The target is a bacterial pantothenate synthetase, with this sequence: MKMLMMVECPNEPFNALVRAGKVGEVIGRILESIKPEAAYFTEQDGQRGGIFLIDVQDSSQIPSFAEPFFLNFDATCKFRLVMSPQDLQRAGLEALGNTWG

The starting design is a 93-residue minibinder: SMLRLEIDFAGMTGEEILGSFSEMMRRVGEAVAEIAPDEQVEIVISAEATDEKQENQLLIFASLAKFVHPGRVRVRVDPDSPVPEALRREIAS

In silico complex, binder last:
């Protein structure tokens, strides 16, 4: 099941880790653990963050993706379920359109 | 002047490259800490990129280094590394 994990990090403790020269190592450890299919880095509204495409096999895995950001960055994490083109083809859109259209 | 840091991913799979990020980023942070504030670290990557996973991890590494050390690092691929020219240009940009 593909999800986008959207992460927003407050400037503290992010800036503290930058000043200590540790931010890259911490983010590196997180990426090693969560193993995203794709990673995008963001700076939105004065906050650093990232958007990560992850594969979630079971809902019990959600803390393993989010807690590293919670505990290291006091971050917020939002999850959005996404569909591949193959997922869309299997969704039966023609039948749904016939029923509800 | 510019401190040169060599990061060697040669012979690593995409999974092994990812698994080394924390250590390699630690070395980048140490190199940046050793130079004056108006100086830069030149990160020279050695790698062999034969699949999309390896290419993606190399690009993520280079992007992360620039993201967390803005204006303090430059990244390039060693001339002798067999990587696609498009990837080489992206990493150096």
């Amino acid at each position: 099941m593909k999800m986008l994990m959207m992460v927003e990090c407050p400037n503290e403790p992010f800036n503290a880790l930058v000043r200590a020269g540790k931010v890259g190592e911490v983010i590196g450890r997180i990426l090693e653990s969560i193993k995203p299919e794709a990673a995008y880095f963001t700076e939105q509204d004065g906050q650093r963050g990232g958007i990560f495409l992850i594969d979630v096999q079971d809902s019990s895995q959600i803390p393993s993706f989010a807690e590293p950001f919670f505990l290291n960055f006091d971050a917020t994490c939002k999850f959005r379920l996404v569909m591949s083109p193959q997922d869309l083809q299997r969704a039966g859109l023609e039948a749904l359109g016939n029923t509800w259209g | 002047s510019m401190l040169r840091l060599e990061i060697d991913f040669a012979g690593m799979t995409g999974e092994e490259i990812l698994g080394s990020f924390s250590e390699m980023m630690r070395r980048v942070g140490e190199a940046v800490a050793e130079i004056a504030p108006d100086e830069q670290v030149e990160i020279v990557i050695s790698a062999e990129a034969t699949d999309e996973k390896q290419e993606n991890q190399l690009l993520i590494f280079a992007s992360l280094a620039k993201f967390v050390h803005p204006g303090r690092v430059r990244v390039r691929v060693d001339p002798d590394s067999p990587v696609p020219e498009a990837l080489r240009r992206e990493i150096a940009s």

The site combines a target helix (Val23 to Glu32), a loop (Lys35, Pro36) and strands bearing Glu37, Ala39, Phe41 and Arg48. The binder's first helix lies along the target helix, while its second mainly covers the strands. All structures and effects on binding described here are computed, not measured.

## Mutant 1: S63V/V68N

S63V/V68N, in the second helix, ranks far worse than the start. Binder Ser63 originally rests against target Phe41, and binder Val68 against target Val23. The mutant cannot be placed reliably on the target. A polar asparagine may suit that hydrophobic contact poorly, but neither substitution is tested alone.

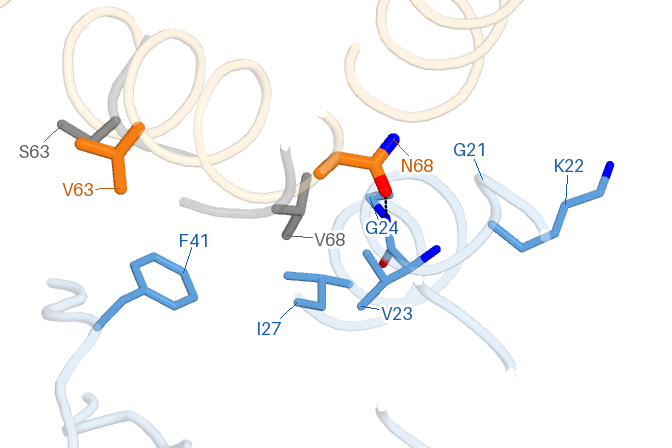
S63V/V68N near target Val23 and Phe41, with old side chains gray, new ones orange and target residues blue. Throughout, dashed lines are the polar contacts of just the one model drawn; a bond that most other predictions lack is treated as absent in the text.

## Mutant 2: S22G/N56R

Computed binding goes up with S22G/N56R, and both substitutions are carried forward. In the first helix, Gly22 gives up serine's contacts with target Glu25 and Arg29 but keeps its backbone hydrogen bond to target Glu32; binder Phe21 loses its own. In the second helix, Arg56 bonds to the backbone of target Glu37, as asparagine did. A positive charge near that glutamate may help, though the contacts do not explain the gain.

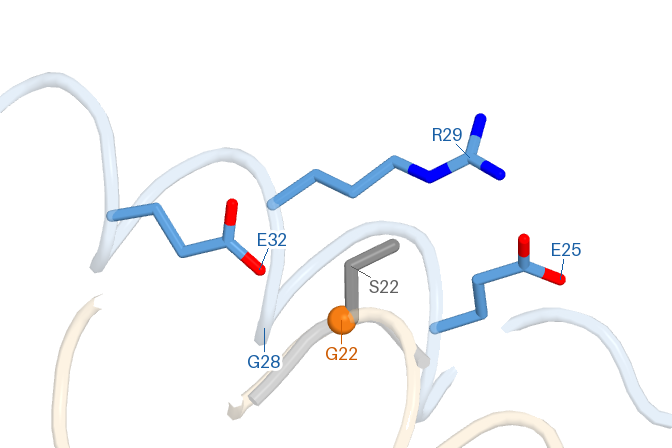
S22G beside target Glu25, Gly28, Arg29 and Glu32.

## Mutant 3: L64S/F67W

L64S/F67W is predicted to be very damaging relative to the best design so far. Binder Ser64 keeps target Phe41 but loses target Ile27. At the helix's far end, binder Trp67 newly reaches target Phe14, Ile27 and Gly49 and bonds to the target Thr42 backbone. This wider footprint may fail to offset the lost leucine, or the bulky ring may carry its own cost.

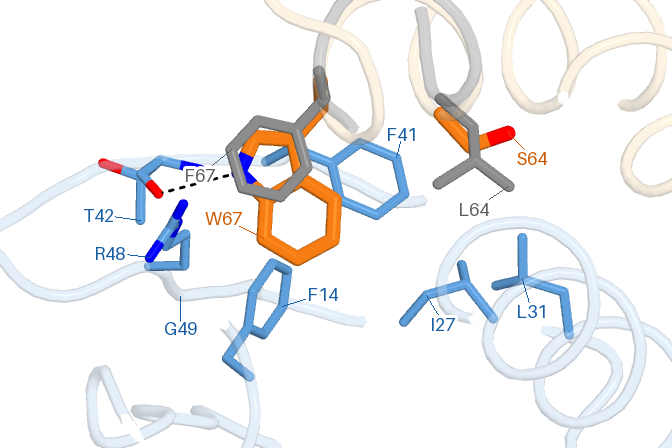
L64S/F67W among target Phe14, Ile27, Phe41, Thr42 and Arg48.

## Mutant 4: L18I/I60Q

With L18I/I60Q, computed binding goes down sharply. Ile18 in the first helix retains target Leu31 and Lys35 but loses Glu32. Binder Ile60 sat against target Ala39, whereas glutamine only grazes target Ala39 and Phe41. A polar amide plausibly suits this nonpolar patch poorly, and a new salt bridge from binder Glu15 to target Lys35 does not compensate.

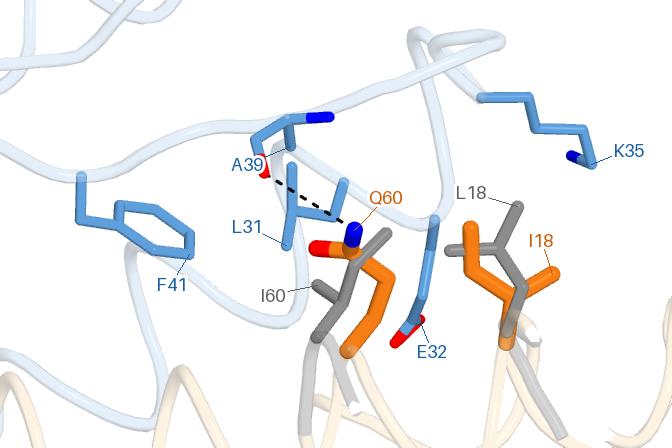
L18I/I60Q with target Leu31, Lys35, Ala39 and Phe41.

## Mutant 5: F21M/G22K

F21M/G22K is predicted to weaken binding greatly. Binder Phe21 covers target Gly28 and Leu31; methionine loses Leu31, though its backbone bonds to target Glu32. Binder Lys22 adds contacts with target Glu25 and Arg29. Glycine leaves a flat spot on the target helix, which a ring may cover better than a flexible chain does.

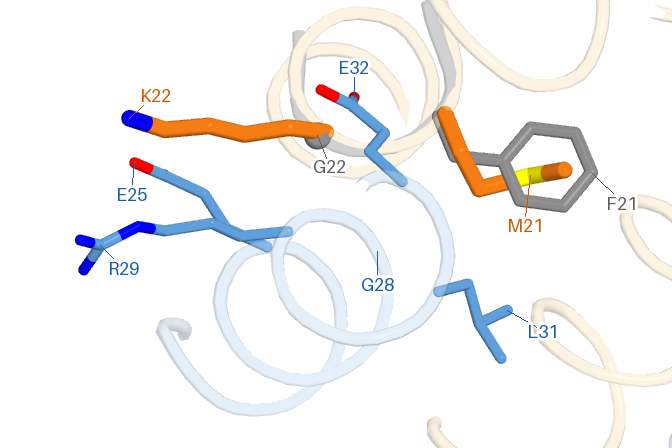
F21M/G22K facing target Glu25, Gly28, Arg29 and Leu31.

## Mutant 6: L18P/F21I

The L18P/F21I mutant ranks worse. Binder Pro18 loses target Leu31 and Lys35, and binder Ile21 touches target Gly28 and Glu32 but no longer Leu31. Second-helix contacts also shift, with binder Ile60 moving from target Ala39 to Leu31. Proline's tendency to disturb helices and the missing ring could both contribute.

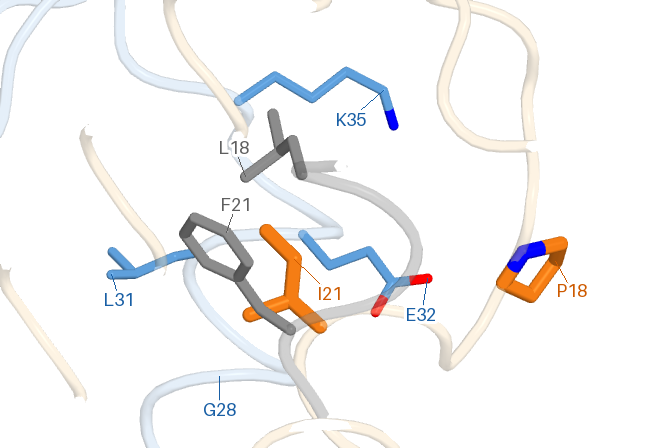
L18P/F21I alongside target Gly28, Leu31, Glu32 and Lys35.

## Mutant 7: S63F/F67H

S63F/F67H is predicted to be harmful. Despite its size, binder Phe63 loses serine's contact with target Phe41 and finds no lasting replacement. Binder His67 keeps target Phe41 but loses Thr42 and Arg48, suggesting that a smaller, more polar ring covers the strands less well.

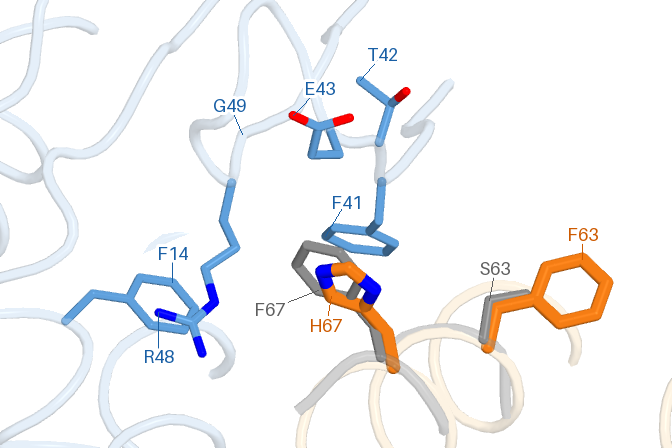
S63F/F67H near target Phe41, Thr42 and Arg48.

## Mutant 8: F21H/F67M

Computed binding goes down steeply for F21H/F67M. Binder His21 still meets target Gly28 and Leu31, but puts polar atoms on a nonpolar surface. Binder Met67 retains only target Phe41, and binder Leu18 loses target Leu31. Removing either phenylalanine could account for the decline.

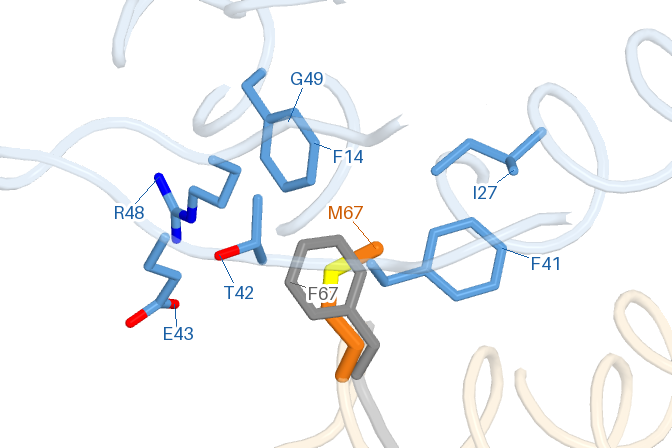
F67M with target Phe14, Phe41, Thr42 and Arg48.

## Mutant 9: L64I

On its own, L64I ranks worse. Isoleucine keeps leucine's contacts with target Ile27 and Phe41 and adds Leu31, while binder Phe67 trades target Thr42 for Phe14. The contacts give no clear cause; branching next to the backbone may suit this helical position less well.

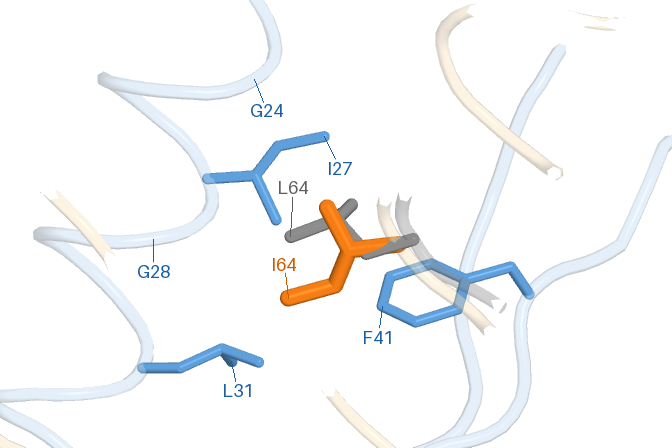
L64I among target Ile27, Leu31 and Phe41.

## Mutant 10: M25D/L64I

M25D/L64I is predicted to be severely damaging, and no dependable bound arrangement emerges. Met25 in the binder's first helix previously lay against target Gly24. Since L64I alone costs less, aspartate probably adds to the damage by putting a short, charged side chain where a nonpolar one covered the target helix.

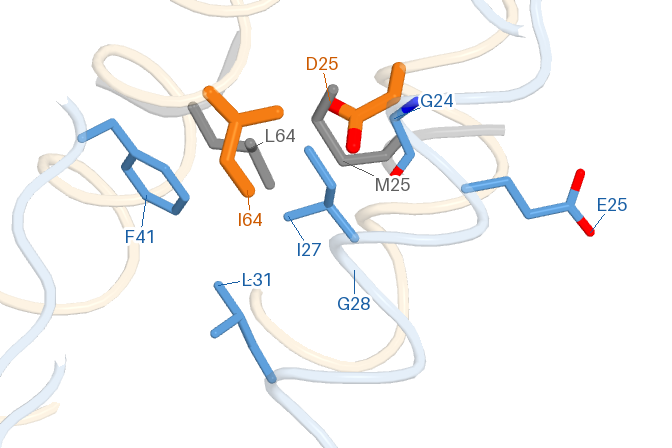
M25D/L64I beside target Gly24, Glu25, Ile27 and Phe41.

## Mutant 11: T13S

T13S is predicted to be harmless, ranking about the same, and is not kept. Neither threonine nor serine at this binder loop position makes sustained contact with the target.

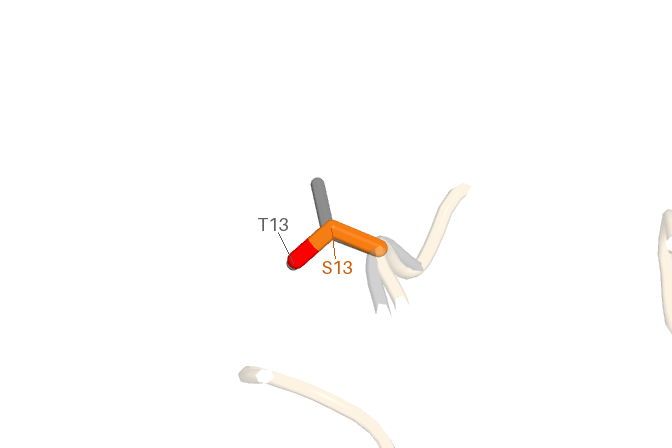
T13S, with no target residue close enough to be drawn.

## Mutant 12: S20R/S63L

S20R/S63L is predicted to weaken binding. Position 20 in the first helix only brushes target Glu32, before and after. Binder Leu63 loses the contact with target Phe41, as phenylalanine did, hinting that larger side chains fit poorly here.

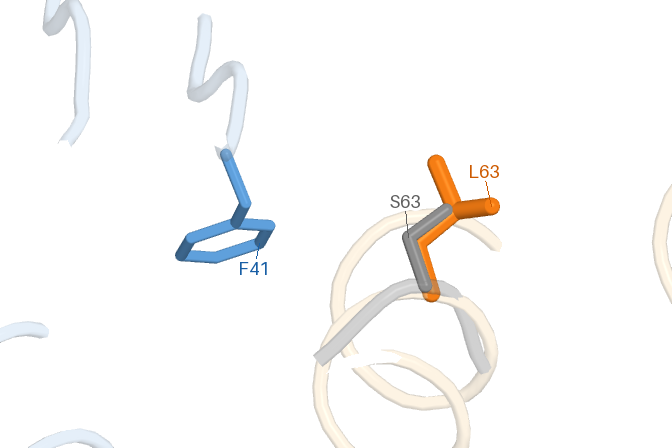
S63L next to target Phe41.

## Mutant 13: Q57Y

Q57Y is predicted to be advantageous and joins the best design so far. Gln57 in the second helix had no stable target partner, whereas tyrosine hydrogen-bonds to the backbone of target Pro36. Binder Arg56 also settles against target Glu37. The rigid ring probably holds its hydroxyl within reach of the target loop.

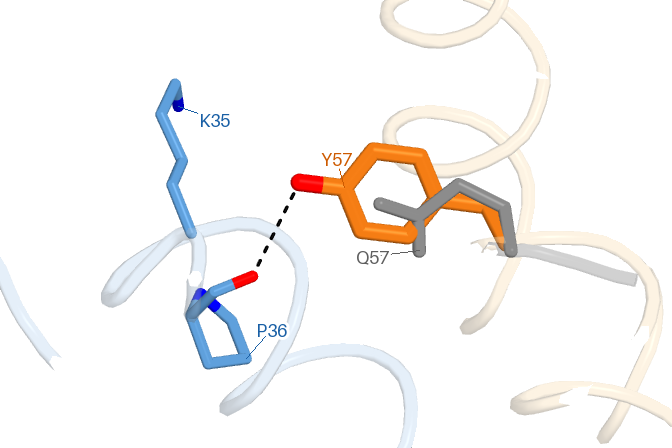
Q57Y beside target Lys35 and Pro36.

## Mutant 14: L18Y/S63V

L18Y/S63V ranks far worse, with no trustworthy placement on the target. Binder Leu18 had touched target Leu31, Glu32 and Lys35, and binder Ser63 target Phe41. Both mutants containing S63V lack a reliable structure, which casts suspicion on valine without isolating its effect.

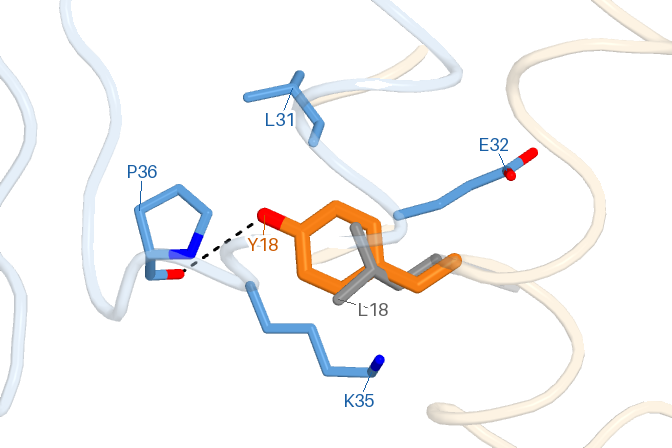
L18Y near target Leu31, Glu32, Lys35 and Pro36.

## Mutant 15: E23L/I60Y

E23L/I60Y sends computed binding far down. Leu23 in the first helix loses glutamate's faint contacts with target Arg29 and Glu32. Binder Tyr60 bonds to the backbone of target Glu37 and Ala39, but binder Tyr57 loses its bond to target Pro36. The larger ring may gain its contacts by displacing its neighbours.

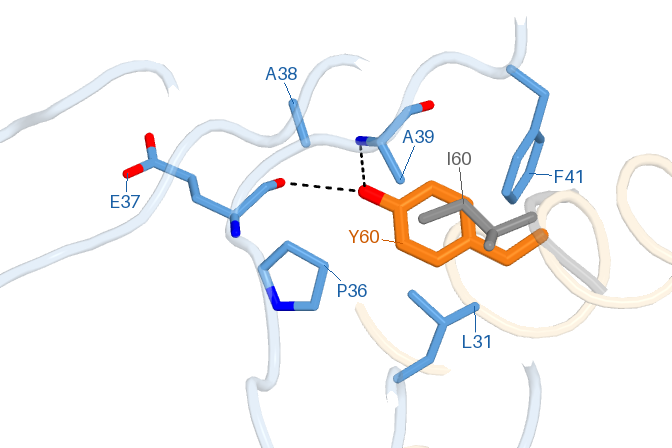
I60Y with target Pro36, Glu37, Ala38 and Ala39.

## Mutant 16: L64S

L64S alone is predicted to be harmful. Serine again keeps target Phe41 and loses Ile27. Although binder Phe67 now reaches target Ile27 and Phe14, it apparently cannot replace leucine's hydrophobic bulk between the target's helix and strand.

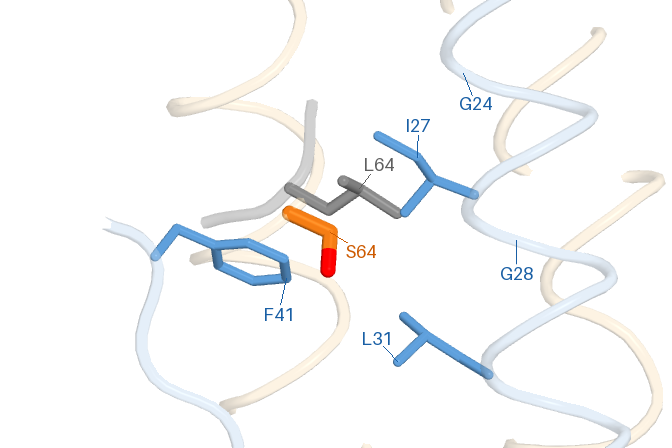
L64S facing target Ile27, Leu31 and Phe41.

## Mutant 17: L18V/E55Q

L18V/E55Q is predicted to strengthen binding, and both substitutions are kept. Binder Val18 retains only target Lys35, while position 55 in the second helix remains without a steady contact. Binder Glu15 and Tyr57 now lie against target Lys35, with the tyrosine also bonding to its backbone. The smaller valine may make room for them, although removing a negative charge could also matter.

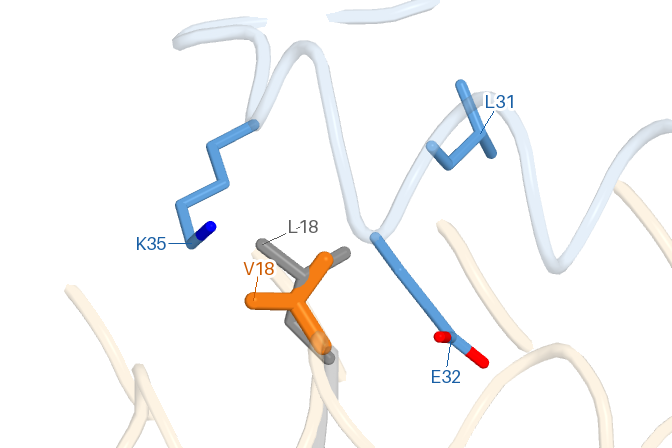
L18V alongside target Leu31, Glu32 and Lys35.

## Mutant 18: V18Y/F67T

V18Y/F67T ranks far worse than the best design so far. Binder Tyr18 reaches target Leu31 and bonds to the target Pro36 backbone, but binder Tyr57 loses its bonds to that loop, suggesting that the tyrosines compete. Binder Thr67 keeps target Phe41 while losing Phe14 and Arg48.

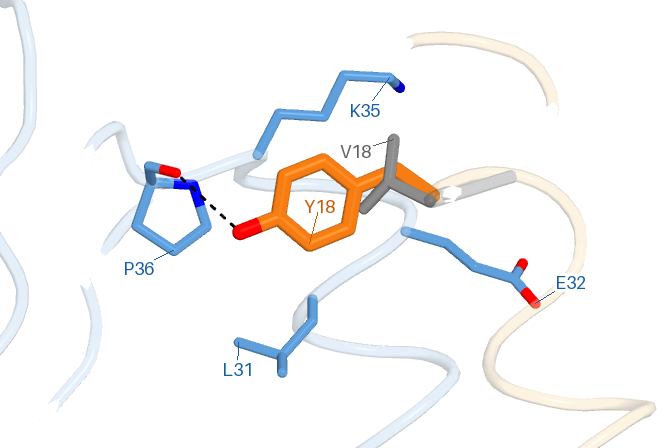
V18Y among target Leu31, Lys35 and Pro36.

## The final design and what the target favors

The overall best design carries L18V/S22G/E55Q/N56R/Q57Y, ranks far better than the start and has a confidently predicted interface: SMLRLEIDFAGMTGEEIVGSFGEMMRRVGEAVAEIAPDEQVEIVISAEATDEKQQRYLLIFASLAKFVHPGRVRVRVDPDSPVPEALRREIAS

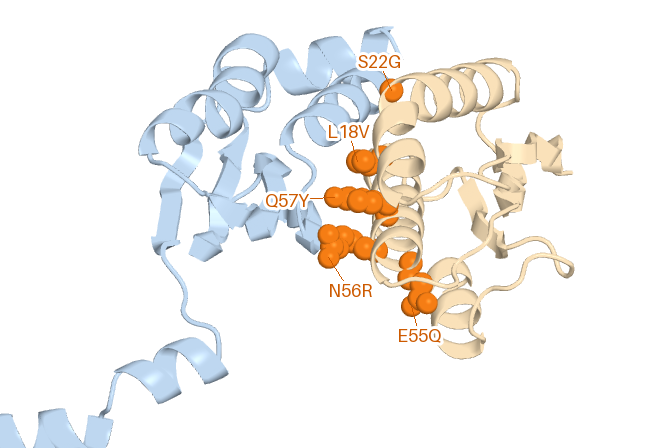
The final complex, with the target pale blue, the binder pale orange and side chains that differ from the start as orange spheres.

The predictions favor a hydrophobic centre shared by two binder helices. On the first, aromatic Phe21 and nonpolar Met25 cover target Gly28 and Gly24. On the second, aliphatic Ile60 meets target Ala38 and Ala39, Leu64 bridges target Ile27 and Phe41, Phe67 spans target Phe14, Phe41 and Arg48, and Val68 covers target Val23 and Gly24. Only the preference for leucine at 64 rests on single substitutions; the others are inferred from pairs.

At the edge, the predictions favor a tyrosine at binder position 57 that bonds to the target loop's backbone. They also favor small binder residues at 18, 22 and 63, with Gln55 and Arg56, though their separate contributions are unresolved. They disfavor polar or charged replacements in the centre, and bulky rings that add contacts while neighbouring ones are lost.